Designing a small binder against an exposed strand and a greasy helix on peptidyl-tRNA hydrolase

The chemical problem here is a site with two characters. One side is a target strand, Ser47 to Ile54, whose backbone can pair with a strand from a binder, while its side chains alternate between charged (Glu49, Asp53) and greasy (Leu50, Leu52, Ile54). The other side is helical and mostly greasy, with Leu31, Leu35 and Ile64, but polar groups such as His28 and Asn65 sit among them. A binder has to satisfy both at once.

The target is peptidyl-tRNA hydrolase, the enzyme that frees tRNA from stalled peptidyl-tRNA. The sequence used may be one domain of it.

Target sequence: MEENIKQVIIIRKDLKMPKGKMVAQGSHASLGAILETMRRKELNKNSYELILDIEKHSDLDVWINGIFKKVCLYVNSESELTNIYNKAMEMKLPAYMTVDLGLTVFNGVKQKTAVAIGPAKGDKIDEITGNLKLL

The starting binder has 69 residues. Its first strand, residues 2 to 10, pairs with the target strand, and its helix, around residues 47 to 62, lies against the target's helical side.

Starting binder: MDRLRIIFWKEDGDLFIEVIFNGEVKFTLRKNKKGEVTPDIGSLDSTAVRNLFPLLLVKIADMTDKDDQ

A model of the two together, with the target as the first chain:
């Protein structure tokens, strides 16, 4: 069977972020899910490197060399978002949660704004997010 | 196996970023103390590099914004 590799991005719609902010927060999550899988190597006190090894036929390899599928979904609470992130971590899927400092839109209050899960097999991601609505 | 490396370093208050794919430099960036950004884009000749490049820009922007602190 052909594998369906995707990344899903879940946005807190209840925060009523402007469209540009939603894009920025989702983008941070999407990138964070990849960067968090990278190895960090300190070169000296003023420099470091991040290393991403892309194994042939891995989920990352298939995704990044294919149609680069992303799906945007939403939730309406912090607890829903956090639960989704925790489930992704328990399943050992690539995942990242964006926490905004709130300086521009949230009156200085930190907010959990977005989560990305994947790249991973779609049926695995669907176990967590299959009930969520498209943004 | 393909390998992407992103090297970050600071020198005399400037921030430098270098993106290397399979041993070949694909992108460099210098941000000076005044916030002026000088990119140099090499060959974006791999699907992986082209697909990752927009995501890397978000990280680069975050790093340059934090450097203003």
């Amino acid at each position: 069977m052909e594998e369906n590799i995707k990344q899903v991005i879940i946005i807190r719609k209840d925060l009523k972020m402007p469209k540009g902010k939603m894009v920025a927060q989702g983008s941070h999550a999407s990138l964070g899910a990849i960067l968090e899988t990278m190895r960090r190597k300190e070169l000296n006190k003023n420099s470091y490197e991040l290393i991403l090894d892309i194994e042939k036929h891995s989920d990352l390899d298939v995704w990044i060399n294919g149609i680069f599928k992303k799906v945007c979904l939403y939730v309406n609470s912090e607890s829903e978002l956090t639960n989704i992130y925790n489930k992704a971590m328990e399943m050992k899927l690539p995942a990242y949660m964006t926490v905004d400092l709130g300086l521009t839109v949230f009156n200085g209050v930190k907010q959990k704004t977005a989560v990305a899960i994947g790249p991973a097999k779609g049926d695995k991601i669907d176990e967590i997010t299959g009930n969520l609505k498209l943004l | 196996m393909d390998r992407l490396r992103i090297i970050f370093w600071k020198e005399d208050g400037d921030l430098f970023i270098e993106v290397i794919f399979n041993g070949e430099v694909k992108f460099t960036l210098r941000k000076n103390k005044k916030g002026e950004v000088t990119p140099d884009i090499g060959s974006l000749d791999s699907t992986a590099v082209r697909n990752l490049f927009p995501l890397l820009l978000v990280k680069i922007a975050d790093m340059t914004d934090k450097d203003d602190q």

Nothing below is measured: the structures are models, and each effect is read from how a structure prediction model scores the interface. Each candidate is compared with the running best, and its mutations come before its result, so you can guess first.

1. The first candidate combines Met1 to Lys with Val58 to His. Met1, in the loop before the binder's strand, rests on target Asp53. Val58, on the binder's helix, only grazes target His28 and Leu31. The calculation sees no real difference, so neither mutation is carried forward. Lys1 forms a salt bridge with target Asp53 and also touches Glu55, while His58 sits against target His28. A salt bridge at an exposed chain end may simply add little.

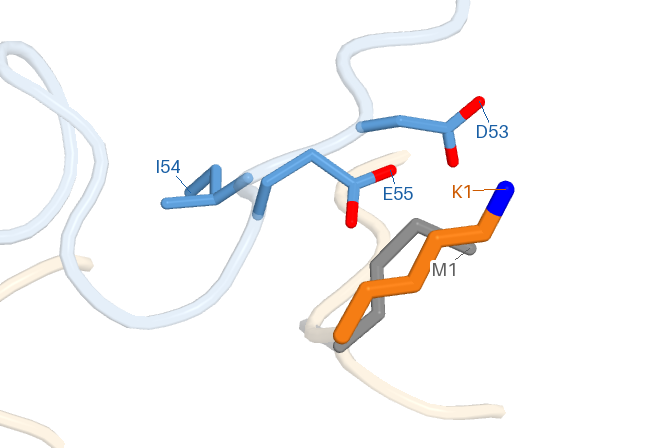
Close-up of Met1 to Lys near target Asp53, Ile54 and Glu55, with the old side chain gray, the new one orange and the target's residues blue. Here and below, any dashes link polar atoms that lie close in one sampled model; a bond that most other predictions lack is treated as absent in the text.

2. This candidate carries Leu4 to His and Met63 to Gln. Leu4, on the binder's strand, shares backbone hydrogen bonds with target Leu52 and lays its side chain on that residue. Met63, in a loop, is only marginally near target Tyr48. The candidate is far inferior by the score, and the running best stands. The model places neither new residue reliably, so there are no contacts to interpret. Polar His replacing a greasy side chain beside Leu52 is a plausible cause, but the pair is not separated.

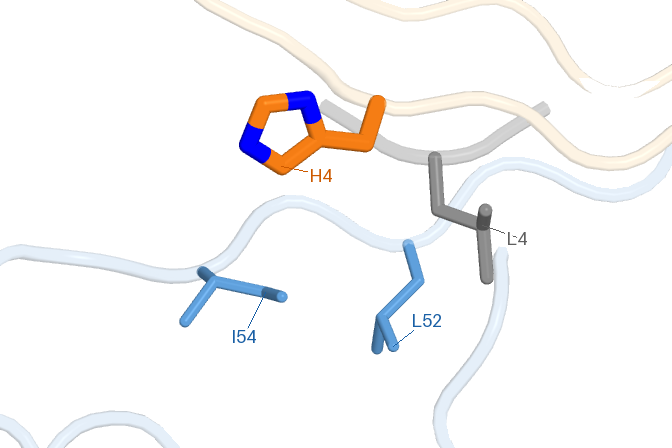
Close-up of Leu4 to His, laid onto the earlier design's pose, with target Leu52 and Ile54.

3. Here the mutations are Trp9 to Phe and Lys66 to Ser. Trp9, near the end of the binder's strand, covers target Ser47. Lys66, in a loop, has no steady contact with the target. Predicted affinity is much higher, and both mutations join the running best. Phe9 still covers target Ser47, and Ser66 remains without a steady contact. Elsewhere, binder Leu4 now leans on target Met38, Arg5 on Ile51 and Leu56 on Leu31. A smaller ring may suit small Ser47 better, though the pair shares the credit.

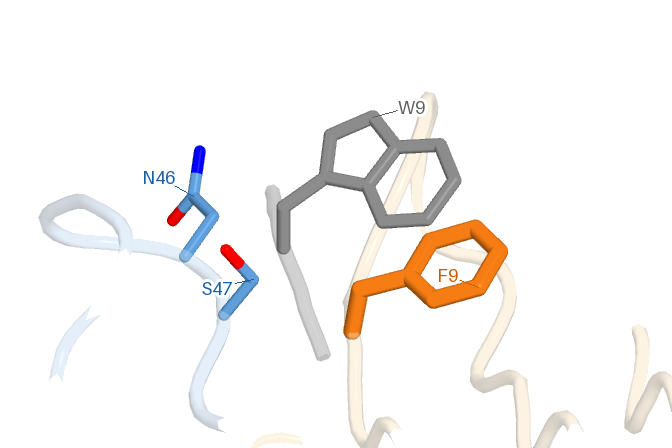
Close-up of Trp9 to Phe with target Asn46 and Ser47.

4. Met1 to Gln comes with Phe9 to Met. In the running best, Met1 rests on target Asp53 and Phe9 on target Ser47. The score is essentially unmoved, and the running best keeps Met1 and Phe9. Both new side chains touch the same target residues as the old ones. Met is also less bulky than Trp, so position 9 may not strictly need an aromatic ring.

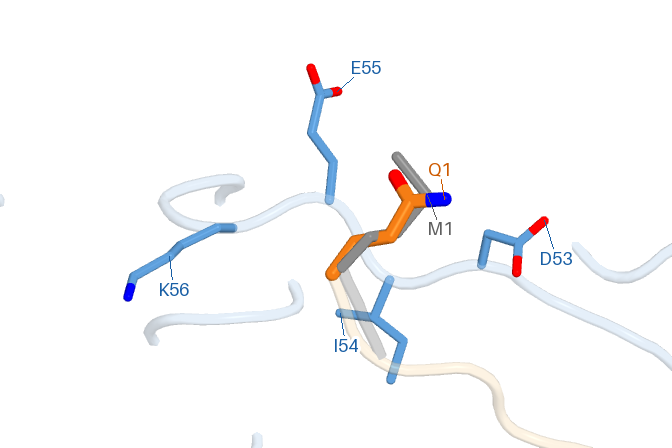
Close-up of Met1 to Gln with target Asp53, Ile54, Glu55 and Lys56.

5. Two helix positions change: Leu52 to Tyr and Val58 to Ser. Leu52 sits on target Ile64, and Val58 now lies against target Ala24 and Ser27. The double mutation is strongly disfavored by the calculation and is dropped. Tyr52 touches target Ile54 as well as Ile64, and Ser58 meets Leu31 instead of its former neighbors. Binder Leu4 also loses target Met38. More contact does not mean a better fit, and bulky, partly polar Tyr may crowd this greasy spot, but Ser58 could share the blame.

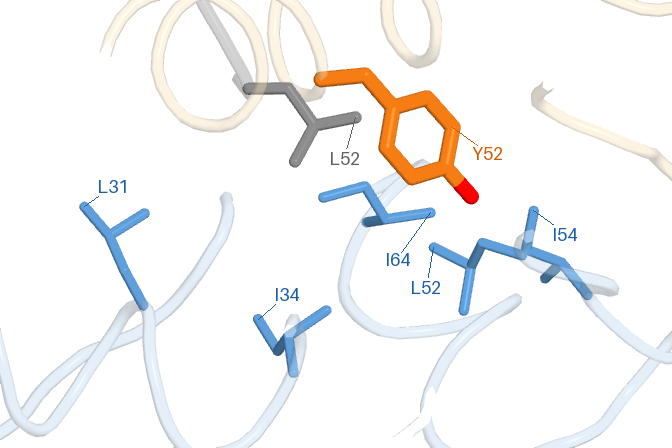
Close-up of Leu52 to Tyr with target Leu31, Ile34, Leu52, Ile54 and Ile64.

6. This candidate pairs Val58 to Ile with Ser66 to Asp. Val58 touches target Ala24 and Ser27, while Ser66 has no steady contact. Predicted affinity is about level, and the running best is retained. Ile58 keeps target Ser27 but not Ala24, and Asp66 is still without a steady partner. Ile and Val are similar greasy side chains, which fits the flat result.

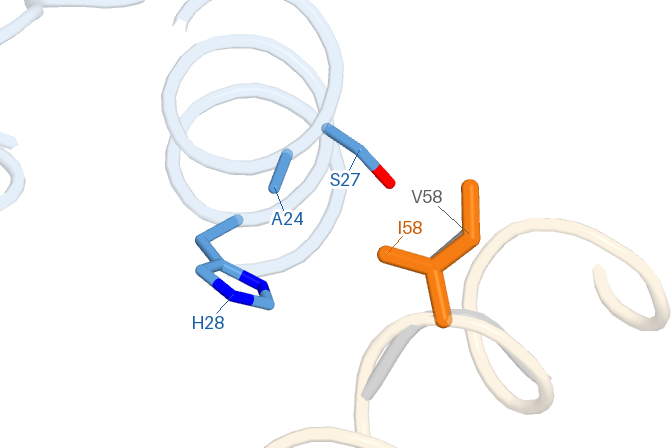
Close-up of Val58 to Ile with target Ala24, Ser27 and His28.

7. Now Met1 becomes Arg and Phe21 becomes Met. Met1 rests on target Asp53, and Phe21, on the binder's second strand, lies at the margin of target Ile54. Binding is predicted to be neither boosted nor diminished, and neither mutation is kept. Arg1 gains a salt bridge with target Asp53, while Met21 has no steady contact. As with Lys1, the added charge pairing may be too exposed to matter much.

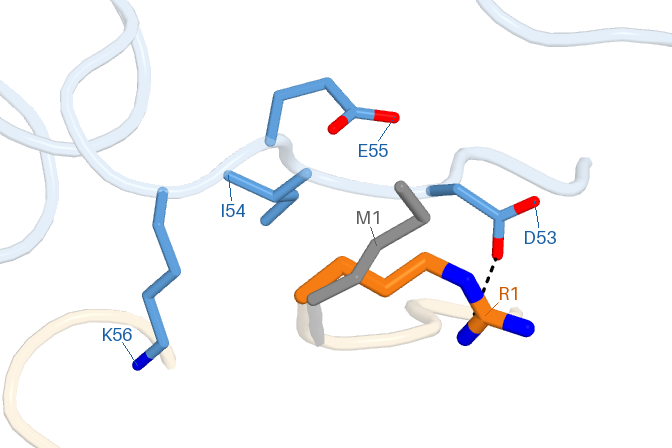
Close-up of Met1 to Arg with target Asp53, Ile54, Glu55 and Lys56.

8. On the binder's strand, Asp2 to Gln joins Ile6 to Trp. Asp2 pairs through its backbone with target Ile54, with its negative charge close to target Asp61. Ile6 pairs likewise with target Leu50 and rests on Met38. This is expected to hurt binding badly, so the running best is unchanged. Yet Gln2 gains hydrogen bonds to target Asp61 and Asn65, and Trp6 reaches Leu35, Met38 and Leu50. The losses include binder Leu4 on target Met38 and Leu56 on Leu31. Trp is much larger than Ile and may push neighbors aside.

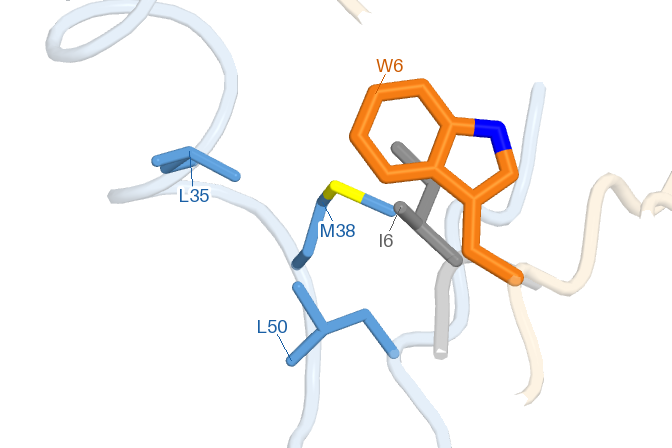
Close-up of Ile6 to Trp with target Leu35, Met38 and Leu50.

9. The mutations are Arg5 to Val and Val58 to Gln. Arg5, on the binder's strand, forms a salt bridge with target Glu49 and touches Ile51. Val58 touches target Ala24 and Ser27. The score barely notices, and the running best keeps Arg5 and Val58. Val5 still touches target Glu49 and Ile51, and Gln58 holds both of its predecessor's contacts. Greasy contact with Ile51 may offset the lost charge pairing.

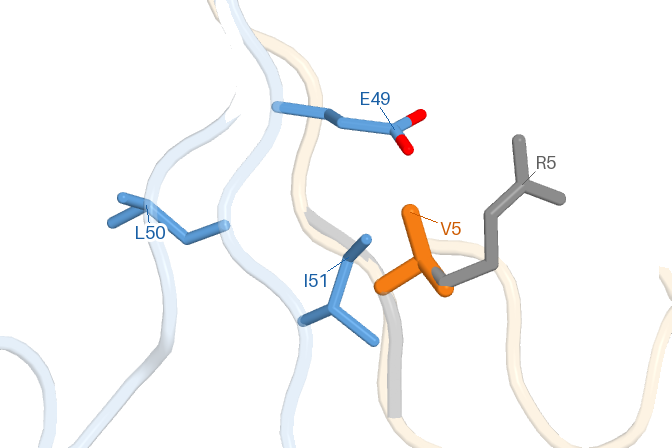
Close-up of Arg5 to Val with target Glu49, Leu50 and Ile51.

10. Leu4 to Ser is combined with Val58 to Tyr. Leu4 leans on target Met38 and pairs through its backbone with Leu52, and Val58 touches target Ala24 and Ser27. The candidate is inferior by a wide margin and is discarded. The modelled pose shifts: Ser4 now pairs with target Ile54, and binder Ile6 pairs with Leu52 rather than Leu50. Tyr58 gains a hydrogen bond to target His28, which does not rescue the score. Small, polar Ser lacks the greasy surface of Leu, which may loosen the strand's hold.

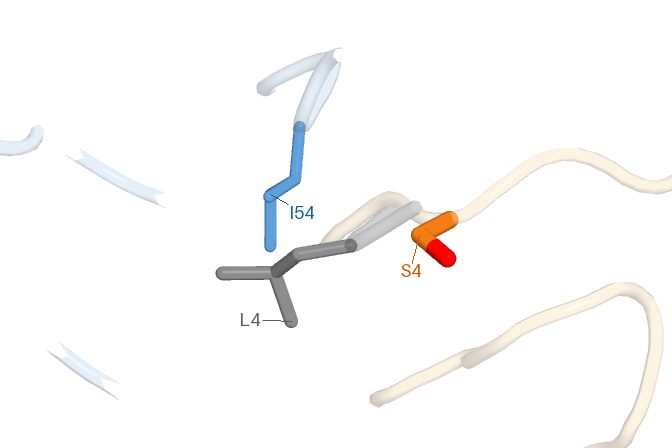
Close-up of Leu4 to Ser, with the old binder laid onto the new pose, and target Ile54.

11. This one has Asp2 to Pro and Ile6 to Phe. Asp2 pairs through its backbone with target Ile54, near Asp61, and Ile6 pairs with Leu50 while resting on Met38. Predicted affinity is clearly lower, and neither mutation is adopted. Pro2 keeps a backbone hydrogen bond with target Ile54, and Phe6 touches Leu35, Met38 and Leu50. Binder Leu4 loses target Met38, and Arg5 loses Ile51. Phe, like Trp, is larger than Ile and may crowd the site, though Pro2 could contribute.

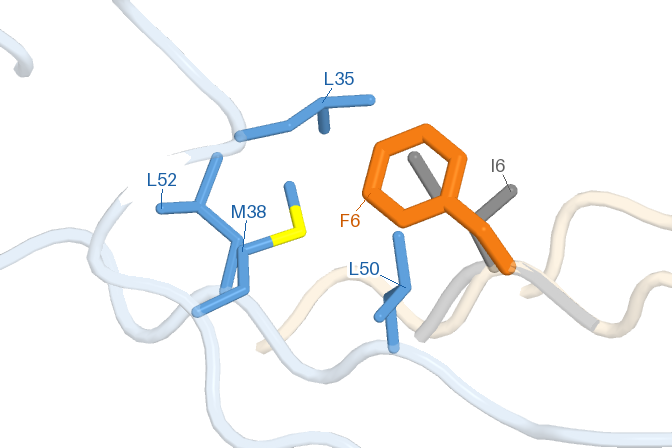
Close-up of Ile6 to Phe with target Leu35, Met38, Leu50 and Leu52.

12. Lys10 to Ile meets Ala48 to Thr. Lys10 pairs through its backbone with target Asn46 at the strand's end. Ala48, on the helix, touches target Ile64, and its backbone hydrogen-bonds to Asn65. The calculation strongly disfavors the pair, and the running best carries on. Ile10 keeps its backbone pairing. Thr48 hydrogen-bonds to target Asn65 but no longer rests on Ile64. A polar hydroxyl may sit poorly beside greasy Ile64, but this candidate cannot isolate it.

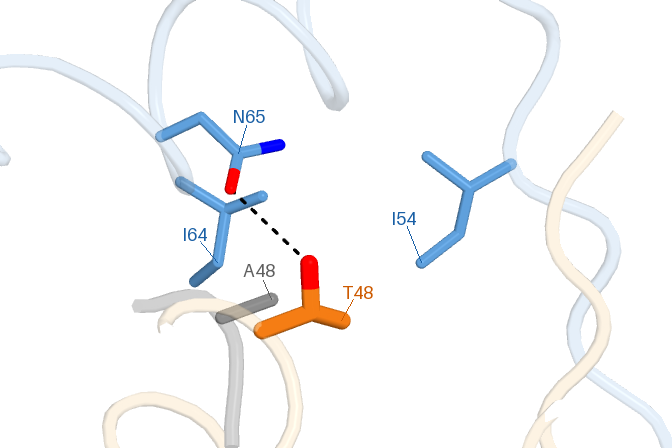
Close-up of Ala48 to Thr with target Ile54, Ile64 and Asn65.

13. Ala48 to Thr appears again, now with Leu55 to Ala. Ala48 contacts target Ile64 and Asn65 as before, and Leu55 fills space against target Leu31 and Phe68. Binding is predicted to diminish greatly, and both are rejected. Thr48 is only loosely near target Ile54, Ile64 and Asn65. Ala55 touches Leu31 and Leu35 but loses Phe68. The shorter side chain probably gives up greasy contact, with Thr48 a possible accomplice.

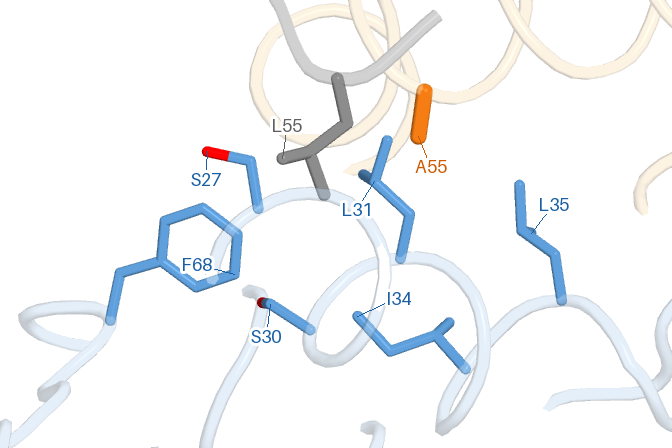
Close-up of Leu55 to Ala with target Ser27, Ser30, Leu31, Ile34, Leu35 and Phe68.

14. With Ala48 to Thr once more, Leu55 instead becomes Arg. The old residues make the same contacts as above: Ala48 with target Ile64 and Asn65, Leu55 with Leu31 and Phe68. The result is again far inferior by the score, and nothing is carried forward. The pose shifts, and Arg55 touches target Phe68 and Lys70 but not Leu31. Thr48 does rest on Ile64 this time. Placing Arg close to positively charged Lys70 is likely unfavorable, though the two mutations remain entangled.

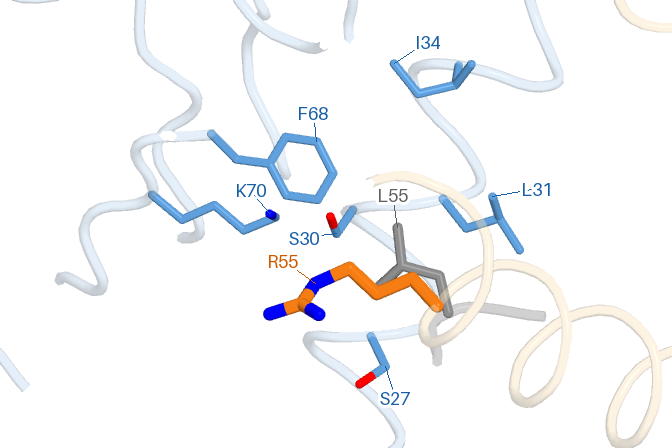
Close-up of Leu55 to Arg with target Ser27, Ser30, Leu31, Ile34, Phe68 and Lys70.

15. Met1 to Gln returns, this time with Asp68 to Ile. Met1 rests on target Asp53, and Asp68, in the binder's closing loop, lies only at the fringe of target Arg40 and Tyr48. The pair is favored by the calculation, a clear gain, and both mutations enter the running best. Gln1 still touches target Asp53, while Ile68 now rests on Asn46 and Tyr48. Greasy Ile against the ring of Tyr48 is a sensible reason, but the credit is formally shared.

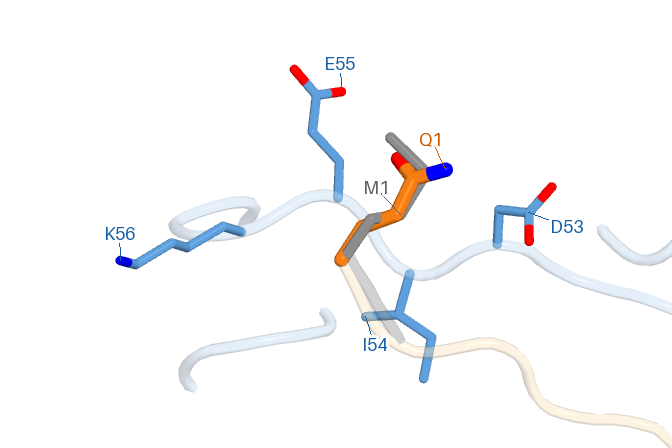
Close-up of Met1 to Gln with target Asp53, Ile54, Glu55 and Lys56.

16. On the helix, Asn51 to Leu accompanies Lys59 to Leu. The Asn51 side chain hydrogen-bonds to the backbone of target Ile64 and Gly66 and touches Phe68. Lys59 lies along target Leu31. This is expected to hurt, plainly, and the running best keeps Asn51 and Lys59. Leu51 touches target Trp63 and Phe68, and Leu59 stays on Leu31. Leu cannot make the hydrogen bonds that Asn made, which probably explains at least part of the drop.

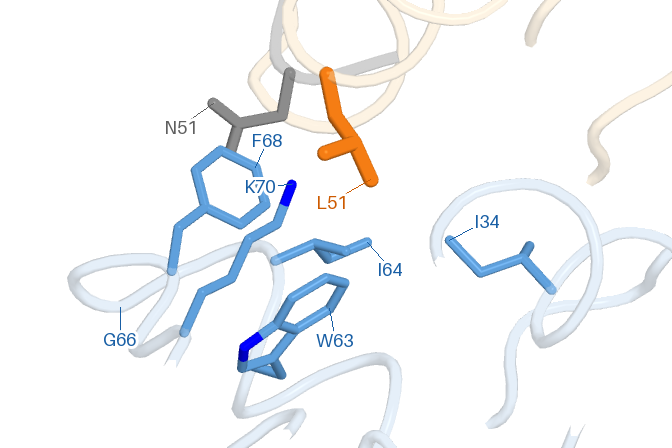
Close-up of Asn51 to Leu with target Ile34, Trp63, Ile64, Gly66, Phe68 and Lys70.

17. Gln1 to Arg goes with Lys10 to Leu. Gln1 touches target Asp53, and Lys10 pairs through its backbone with target Asn46 while its side chain rests there too. The outcome is a tie, so the running best is kept. Arg1 forms a salt bridge with target Glu55, and Leu10 preserves the backbone pairing but not the side-chain contact. An exposed charge pairing again seems to buy little.

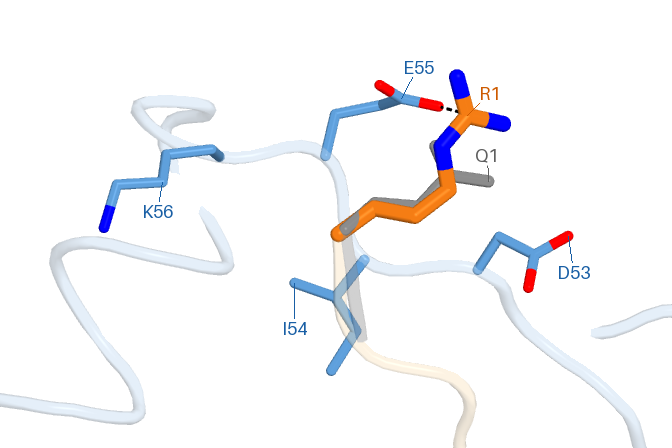
Close-up of Gln1 to Arg with target Asp53, Ile54, Glu55 and Lys56.

18. The mutations are Ile7 to Val and Gln69 to Asn. Ile7, on the binder's strand, touches target Glu49. Gln69, at the chain end, is only marginally near target Arg40, Glu42 and Lys45. Predicted affinity holds steady, and neither change is taken up. Val7 has only slight contact with target Leu43, Tyr48 and Glu49, and Asn69 stays as peripheral as Gln69. Both swaps preserve the type of side chain, which fits the lack of effect.

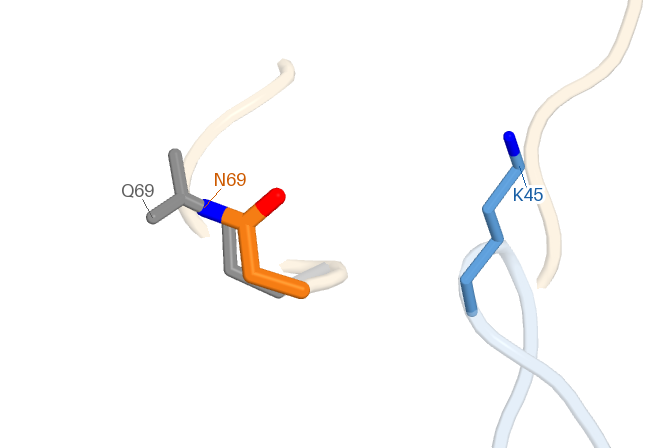
Close-up of Gln69 to Asn with target Lys45.

19. This candidate brings Ile6 to Leu and Ala48 to Leu. Ile6 rests on target Met38 and pairs with Leu50, and Ala48 touches Ile64 while its backbone hydrogen-bonds to Asn65. By the score it is neither superior nor inferior, and the running best remains in place. Both new residues keep their predecessors' contacts, although binder Asn51 loses its hydrogen bond to target Gly66. Leu is greasy and close in size to Ile, which suits position 6.

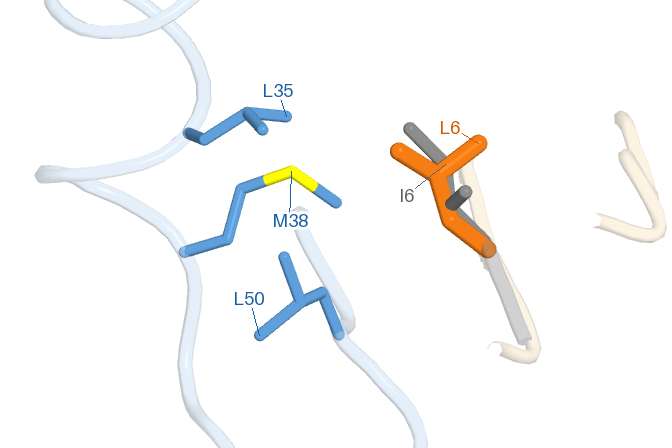
Close-up of Ile6 to Leu with target Leu35, Met38 and Leu50.

The overall best is therefore the candidate from paragraph 15, which carries Met1 to Gln, Trp9 to Phe, Lys66 to Ser and Asp68 to Ile. Its predicted affinity is much higher than that of the starting binder.

Best design: QDRLRIIFFKEDGDLFIEVIFNGEVKFTLRKNKKGEVTPDIGSLDSTAVRNLFPLLLVKIADMTDSDIQ

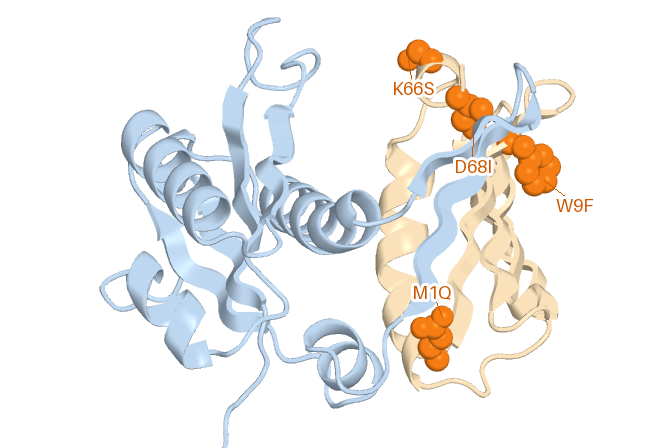
The whole final complex, with the target pale blue, the binder pale orange, and the side chains that differ from the start shown as orange spheres.

What does this target want from a binder? The predictions favor a strand that pairs with the target from Asn46 to Ile54 and carries mid-sized greasy side chains facing Met38 and Leu50. At position 6, Ile and Leu score alike, while the candidates with Phe or Trp fall. Position 4 appears to need Leu, since both candidates with a polar replacement drop sharply. At position 9, Phe or Met over Ser47 looks preferable to Trp.

On the helix, the predictions favor Leu at 52 against target Ile64 and Leu at 55 against Leu31 and Phe68. Avoid shortening position 55 or giving it a positive charge near Lys70. Asn51 seems worth keeping for its hydrogen bonds to the target's backbone. Position 48 accepts Ala or Leu, while Thr appears only in candidates that score far lower, always with a partner mutation. In the closing loop, a greasy residue at 68 beside Tyr48 looks helpful.

Other positions are forgiving. Position 1 takes Met, Gln, Lys or Arg with little change, even when a salt bridge forms, and Val can replace Arg5. Position 58 tolerates Ile, His or Gln, while its Ser and Tyr versions were tried only beside suspect changes at 52 and 4. Most of these lessons come from paired mutations, so testing them singly would be the natural check.